Interviewer: The target is TBC1D23 from Flustrina, possibly a single domain of it: MDKSKRRQLYTRDSTAQLMALGSSGMTDERSEIGTVMLLKDISESKSTRFHCDCEHVKDSEQLIPSYLVVTDKYLYVLRMTEQENRYIVKLRRQISTIMKITKKARAPDVIKIEYGSRDQTDTHITDTDKFRIPKKADTFIHVLKSIRSSPSPPRSST

The starting minibinder is: QLADLLEIYAFDGDGHVYVFRLTEAELEEARQRFARENGLSPDDADEFESQKFLSFARWYEELRSQ

Backbone model:
């Protein structure tokens, strides 16, 4: 059992996993992790509802400089690269899964977001993020509220 | 009073957002009352946060608006 598990971990070579992701990534939006986004494309896209610099707060309280992008469906957390205006997708969250946002008055730039489902047991928290968003935290929350409050008819932008 | 004030946004599936501004002590007191009124164990705080918070938010908004 333990030997099988160790061998299975070893045989789960990242090369084979990358080929599988590449195959499914054309139809699966979750496969966007590790792809590149250019600031020009973010700024010019009609689907972008909000974007800004932030810090992603890790469980260790380490602050990771990051870039937030909000679309009609997703919240992206991007990492800076060596090339200016070029980012790598580190995280993608479905906005429809946001269950709770918490802000402390004594730390108004820091936002905690909890994600989950509510279909069987009221709520079921699956993930948590914490961000530091200087000056724009309230705007960020407002945009998320607006998206979650929107009716299902899609906003077609040309 | 000021130091521990929380601002909480709870999102339901119908597009409504419950917004609360309360201290941690006030939240705990309200949670305990909700548990008593609904026959829930007050000792199940982790289950409350993970499973019952939306029901609580709806109840609390109704309570506050009356």
């Amino acid at each position: 059992m333990d030997k099988s598990k160790r061998r299975q971990l070893y045989t789960r070579d990242s090369t084979a996993q990358l080929m599988a992701l590449g195959s499914s990534g054309m139809t699966d939006e979750r496969s966007e992790i590790g792809t590149v986004m250019l600031l020009k494309d973010i700024s010019e896209s009609k689907s972008t509802r909000f974007h800004c610099d932030c810090e992603h707060v890790k469980d260790s309280e380490q602050l990771i400089p990051s870039y937030l992008v909000v679309t009609d469906k997703y919240l992206y957390v991007l990492r800076m690269t060596e090339q200016e205006n070029r980012y790598i997708v580190k995280l993608r969250r479905q906005i429809s899964t946001i269950m709770k946002i918490t802000k402390k008055a004594r730390a108004p730039d820091v936002i905690k977001i909890e994600y989950g489902s509510r279909d069987q047991t009221d709520t079921h928290i699956t993930d948590t993020d914490k961000f530091r968003i200087p000056k724009k935290a309230d705007t960020f929350i407002h945009v998320l509220k607006s998206i979650r409050s929107s009716p299902s008819p899609p906003r077609s932008s040309t | 009073q000021l130091a521990d004030l929380l601002e909480i946004y709870a999102f339901d599936g119908d597009g409504h957002v419950y917004v609360f501004r309360l201290t941690e002590a006030e939240l705990e007191e309200a949670r305990q009352r909700f548990a008593r009124e609904n026959g829930l164990s007050p000792d199940d705080a982790d289950e409350f946060e993970s499973q019952k918070f939306l029901s609580f938010a709806r109840w609390y908004e109704e309570l506050r608006s009356q």

Designer: Every structure and effect on binding here is a model's prediction, presumably a reasonable guess, and none is measured.

Interviewer: What happens with L5K and E24K in the binder?

Designer: The predicted effect is neutral, so the parent sequence stays. Position 5, in the binder's first strand, hydrogen-bonds to target A105 through its backbone, which lysine does as well as leucine. In the first helix, E24 only grazes target K104, and K24 brings a like charge near it at no evident cost.

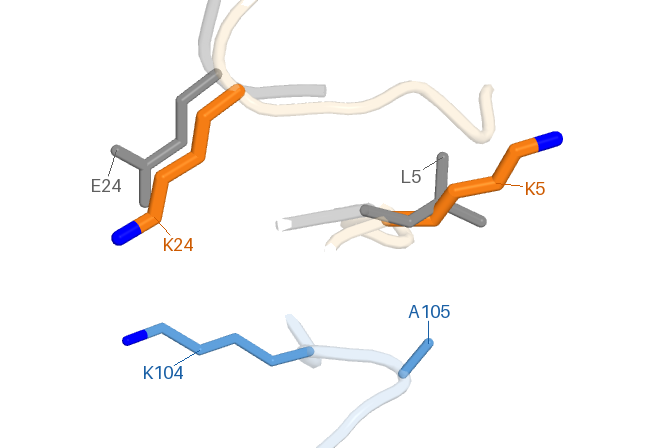
L5K and E24K beside target K104 and A105, with old side chains gray, new ones orange and target residues blue. These views use one predicted model apiece and draw its polar contacts as dashes; only those that persist from model to model count as bonds in the text.

Interviewer: And F11Y with K52L?

Designer: A large predicted loss. Binder F11, in the loop after the first strand, nestles among target I98, M99, I101, K145 and R148. Tyrosine keeps the backbone bond to M99 but loses the packing against M99 and K145, perhaps because its hydroxyl fits poorly there. L52 gives up the lysine's faint contact with target D122 and T123.

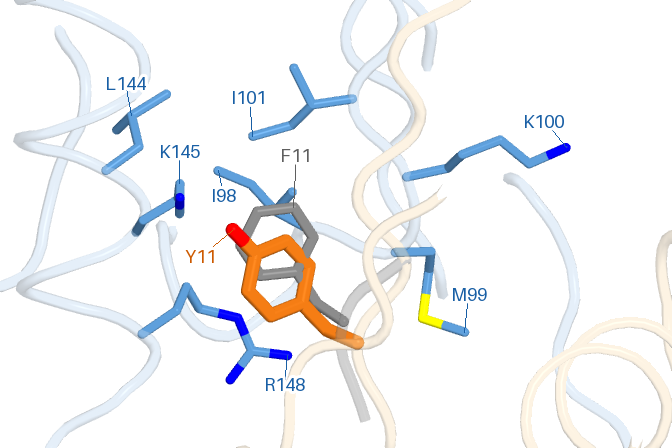
F11Y among target I98, M99, I101, K145 and R148.

Interviewer: Suppose F11Y comes with A3Y instead?

Designer: This mutant is also predicted to bind much more weakly. Near the binder's N-terminus, Y3 rests against target R106, which alanine hardly reached. But Y11 sheds the same contacts as before, and binder S50 and Q51 lose their hydrogen bonds to target T123. Suspicion falls on the shared substitution.

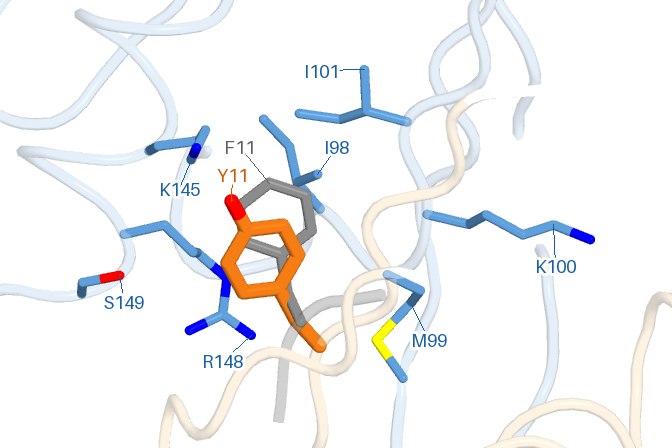
F11Y with target I98, M99, I101, K145 and R148 around it.

Interviewer: What about Y9S together with F11Y?

Designer: The modelled interface deteriorates sharply. Binder Y9, on the first strand, lays its ring against target I101, I141 and K145. Serine keeps the backbone pairing with I101 and hydrogen-bonds to K145, but is too small to cover that surface. Y11 again misses K145, and now I98 too. F11Y never appears alone, but its repeated losses suggest this site prefers phenylalanine.

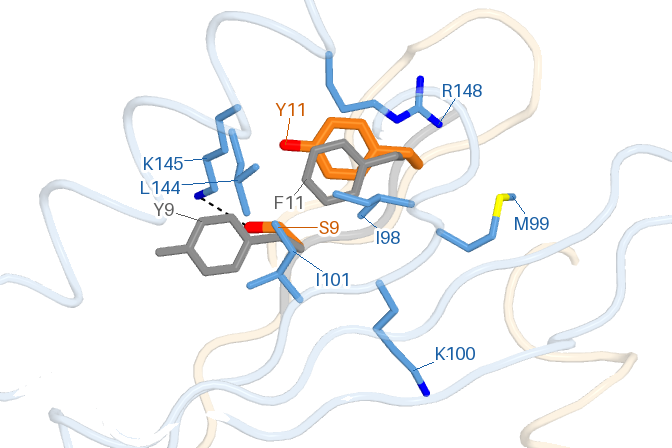
F11Y and Y9S near target I98, M99, I101, K145 and R148.

Interviewer: How do I8W and G13Y fare?

Designer: The predicted effect is strongly negative, and the binder shifts on the target. Its strand residue I8 lies against target K100, whereas tryptophan ends up by I98 and I101, so the bulky ring may not fit the original arrangement. In the loop, G13 skims target R118, and Y13 finds no lasting partner.

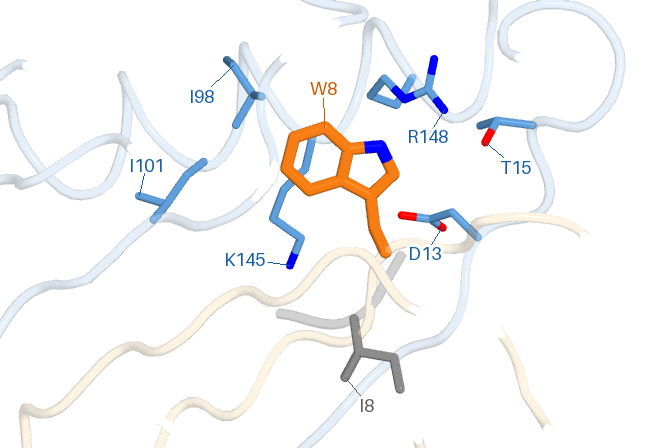
I8W, with the old binder laid onto the new pose, near target I98, I101, K145 and R148.

Interviewer: What do L2R and E24F do?

Designer: They leave predicted binding about where it was, and neither is kept. Binder L2 and E24 only brush target A105 and K104, respectively, and their replacements make no stable contact, so there seems little to lose.

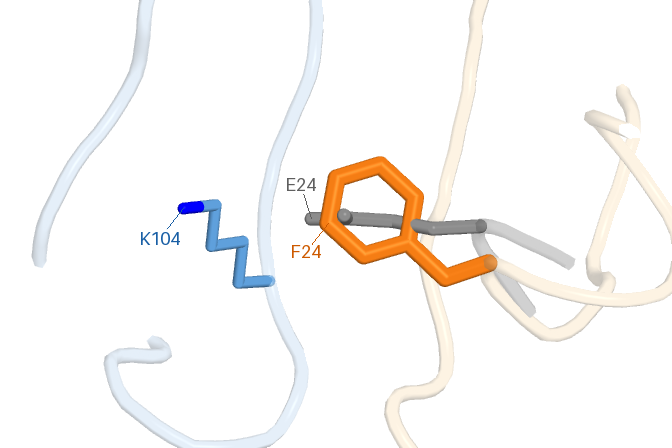
E24F beside target K104.

Interviewer: And A3P with L54M?

Designer: No real predicted change, so the parent sequence stands. P3 sits loosely by target A105 and R106. In the binder's third helix, methionine touches target T123 more lightly than leucine did. Binder S50 and Q51 lose their bonds to T123, while E24 gains a salt bridge to target K104, which may compensate.

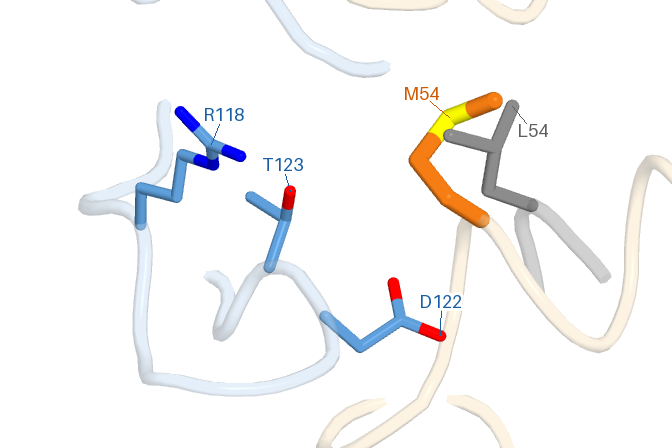
L54M near target R118, D122 and T123.

Interviewer: What comes of D12P and F53W?

Designer: A predicted gain, and this mutant becomes the parent sequence. In the third helix, binder F53 leaned only on target K100. Tryptophan spreads across M99, K100 and I125, and its ring has an NH, which phenylalanine lacks, to bond with the M99 backbone. Its own backbone pairs with target T123, while binder S50 and L54 now bond to target I125 and D122. Proline gives up the bond from binder D12 to target R148 but may stiffen the loop. The contacts point to tryptophan, though the substitutions aren't separated.

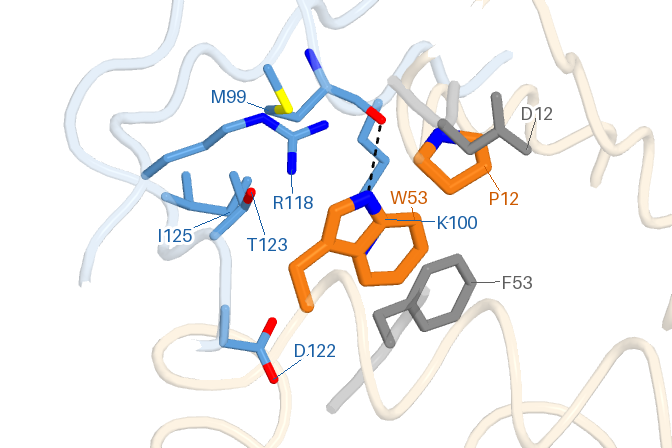
F53W and D12P with target M99, K100, R118, D122, T123 and I125.

Interviewer: On that background, what about E7K and I8L?

Designer: A large predicted loss, with no reliable placement of the binder at all. In the parent sequence, strand residue E7 pairs backbones with target K103 and forms a salt bridge to it, while I8 contacts target K100. Lysine would turn that attraction into repulsion, a plausible cause, though leucine's different branching could also matter.

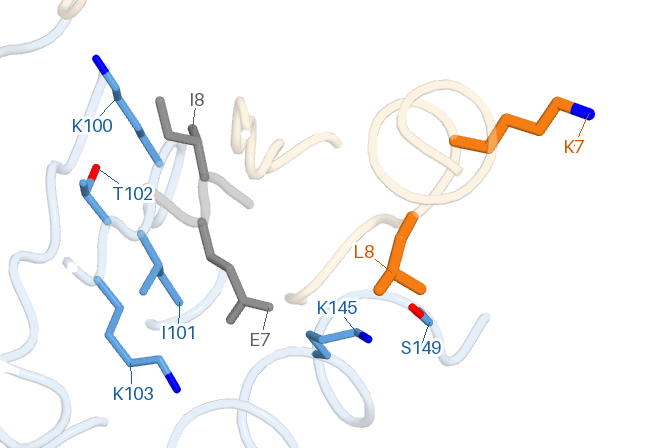
I8L and E7K, laid onto the earlier design's pose, by target K100, I101, T102 and K103.

Interviewer: How about L6W and S50I?

Designer: The mutant is predicted to bind far more weakly, in a shifted position. Binder L6 rests on target K104, and tryptophan extends to T102 as well. But I50, in the second helix, loses serine's backbone bond to target I125, and the salt bridges from binder E24 and E49 to target K104 and K100 vanish. Either larger side chain might displace the binder.

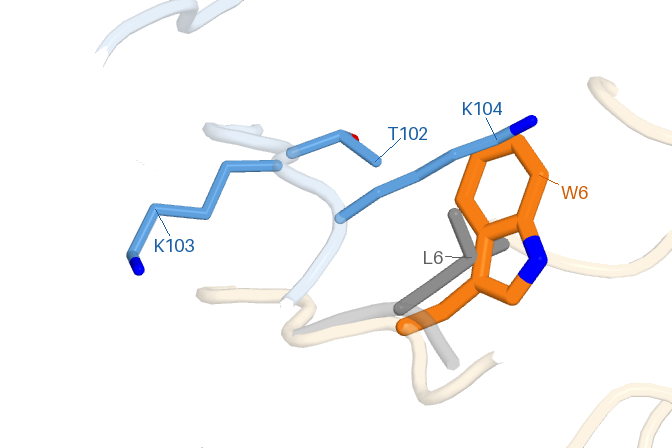
L6W against target T102, K103 and K104.

Interviewer: What is the effect of L5Q with L54K?

Designer: The predicted effect is negative. Q5 retains the backbone bond to target A105, but K54 loses leucine's contacts with target D122 and T123, and neighboring binder residues K52, W53 and S55 loosen too. Since position 5 tolerated lysine earlier, L54K is the likelier cause.

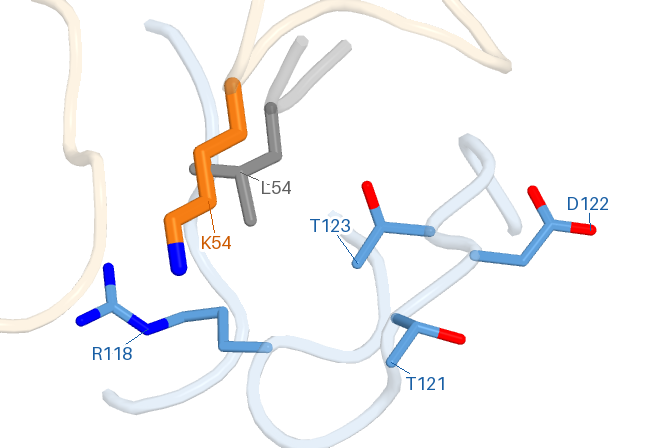
L54K near target R118, T121, D122 and T123.

Interviewer: And L5P with E7H?

Designer: The modelled interface deteriorates badly. P5 keeps the backbone bond to target A105 and even adds packing there. H7 still pairs with the backbone of target K103, but that salt bridge is gone, as is the one from binder E24 to target K104. This again suggests that position 7 needs its negative charge, although proline could also strain the strand.

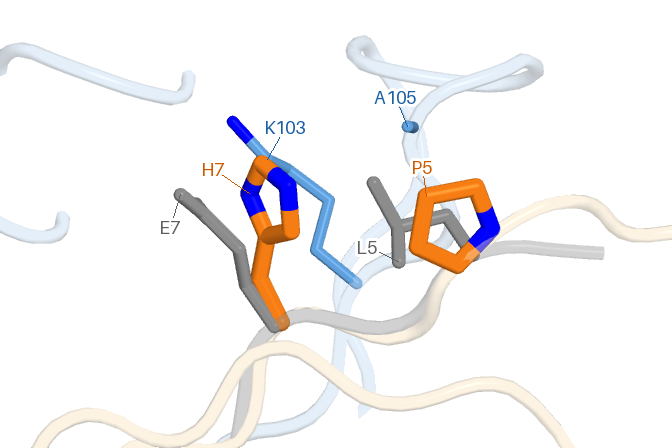
E7H and L5P beside target K103 and A105.

Interviewer: What do you see for Q51R and L54I?

Designer: Predicted binding is essentially unchanged, and neither is carried forward. At the end of the binder's second helix, Q51 grazes target T123 and H124, and arginine is just as loose by D122 and T123. I54 loses leucine's bond to target D122 and touches T123 only lightly, so those contacts seem dispensable.

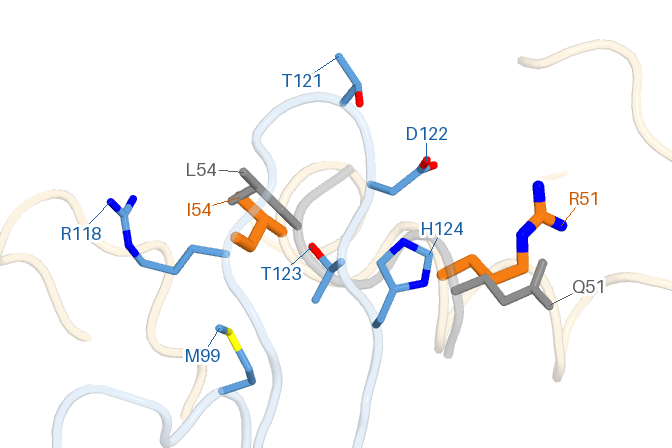
L54I and Q51R near target M99, D122, T123 and H124.

Interviewer: And if Q51R is paired with K52H?

Designer: The modelled interface holds level, so the parent sequence remains. R51 again just skims the target loop from D122 to H124. H52 loses the lysine's contact with target D122, and binder W53 slips off target I125, both without apparent penalty.

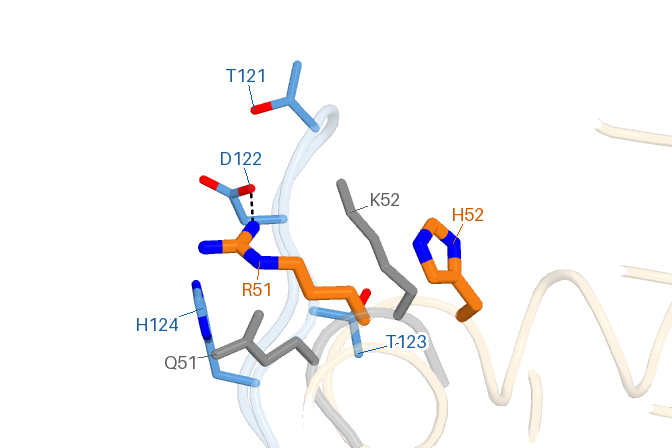
Q51R and K52H beside target T121, D122, T123 and H124.

Interviewer: What happens with I8N and Y9F?

Designer: A large predicted loss. F9 preserves tyrosine's contacts with target I101, I141 and K145. N8 trades packing against target K100 for a hydrogen bond to T102, and binder L54 and S55 let go of target D122. I suspect a polar residue cannot replace isoleucine against the hydrocarbon stem of that lysine.

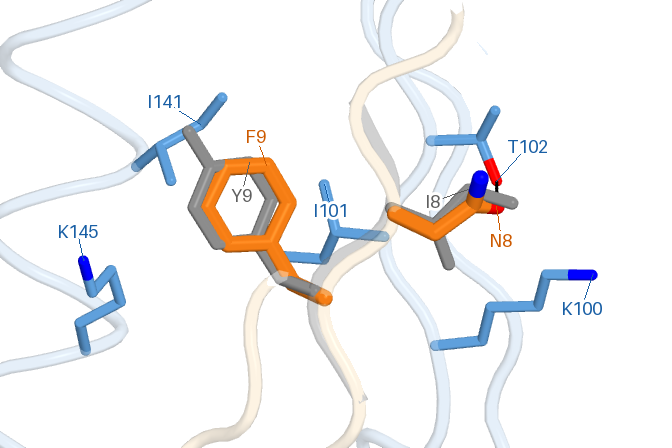
Y9F and I8N with target K100, I101, T102, I141 and K145.

Interviewer: How does Q51N with W53E turn out?

Designer: Its predicted effect is heavily negative. Neither new residue holds on to the target. Binder Q51 had little contact to lose, but W53 covered target M99, K100 and I125, and the bonds from binder S50 and L54 disappear too. Glutamate presumably cannot replace a broad ring on that largely nonpolar surface.

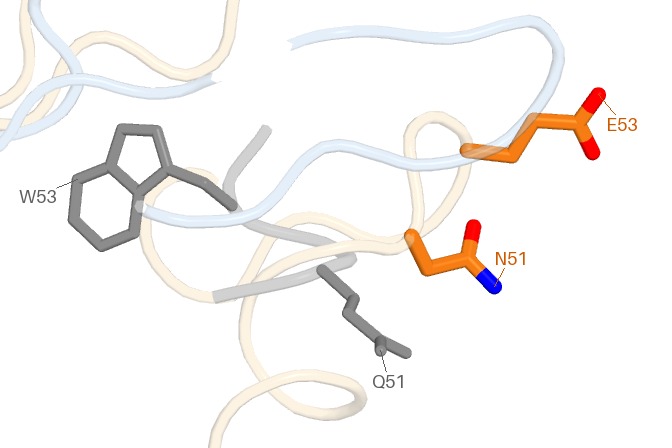
W53E and Q51N, with the old binder laid onto the new pose and no target residue close enough to draw.

Interviewer: What about I8S and V19I?

Designer: This mutant is predicted to bind much more weakly. S8 loses the packing against target K100 and only brushes I101 and T102. In the binder's second strand, V19 had no regular target contact, and isoleucine just reaches target K145. The missing bulk at position 8 is the more likely explanation.

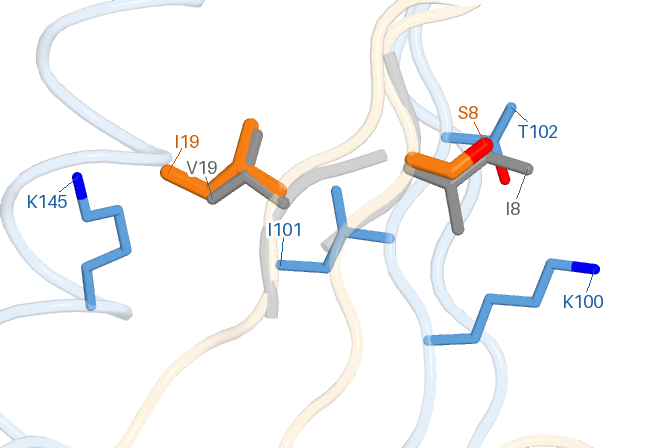
I8S and V19I near target K100, I101, T102 and K145.

Interviewer: And V17D with Q51R?

Designer: The modelled interface improves, making this the new parent sequence. Binder loop residue V17 rested on target K145, whereas aspartate hydrogen-bonds to S149 and may suit the positive charge of that helix. R51 now settles against target H124, and binder P12 and W53 gain bonds to target T123 and D122. The earlier Q51R mutants were neutral, which hints at V17D, but the pair may act together.

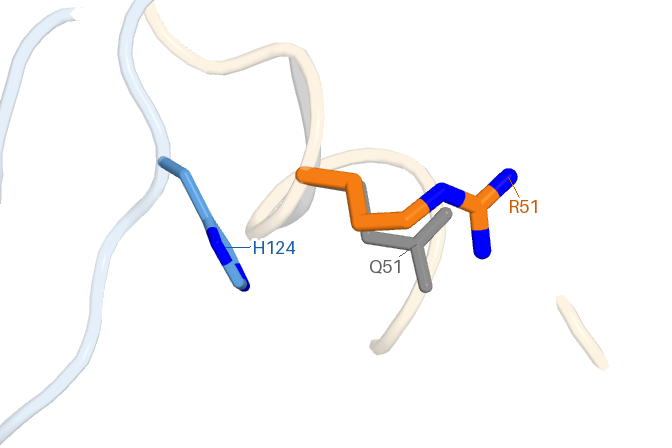
Q51R beside target H124.

Interviewer: What do A10G and P12L do?

Designer: They bring a large predicted loss. Position 10, in the first strand, makes only slight contact with target M99 as either residue. L12 loses proline's bond to target T123, and binder F11, between them, loses its backbone pairing with M99 and its packing against M99 and I101. Both substitutions allow more backbone freedom, which may unseat the phenylalanine.

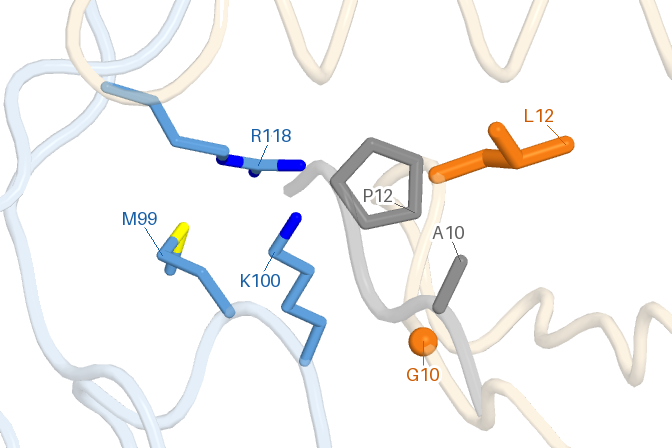
P12L and A10G near target M99, K100 and R118.

Interviewer: Which design is best overall?

Designer: The one carrying D12P, V17D, Q51R and F53W, predicted to bind far more tightly than the start, with a confidently modelled interface: QLADLLEIYAFPGDGHDYVFRLTEAELEEARQRFARENGLSPDDADEFESRKWLSFARWYEELRSQ

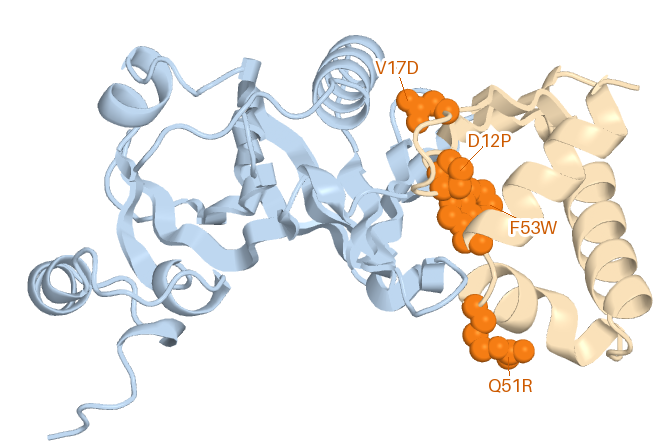
The whole final complex, with the target pale blue, the binder pale orange and side chains that differ from the start as orange spheres.

Interviewer: So what does this target want from a binder?

Designer: The predictions favor a strand that pairs with the target backbone from M99 to A105. Along it, they favor glutamate at binder position 7 for target K103, isoleucine at 8 against K100, an aromatic ring at 9 over I101 and I141, and phenylalanine at 11 between I98, M99 and K145. They also favor tryptophan at 53 across target M99, K100 and I125, along with proline at 12, and aspartate at 17 for target S149, along with arginine at 51 for H124. Binder positions 2, 3, 5, 24 and 52 tolerate some change, and 54 accepts methionine or isoleucine.

Since the substitutions all come in pairs, individual blame is inferred. With that caution, the predictions argue against losing the negative charge at 7, polar or oversized residues at 8, serine at 9, tyrosine at 11, added flexibility around 11, glutamate at 53 and lysine at 54.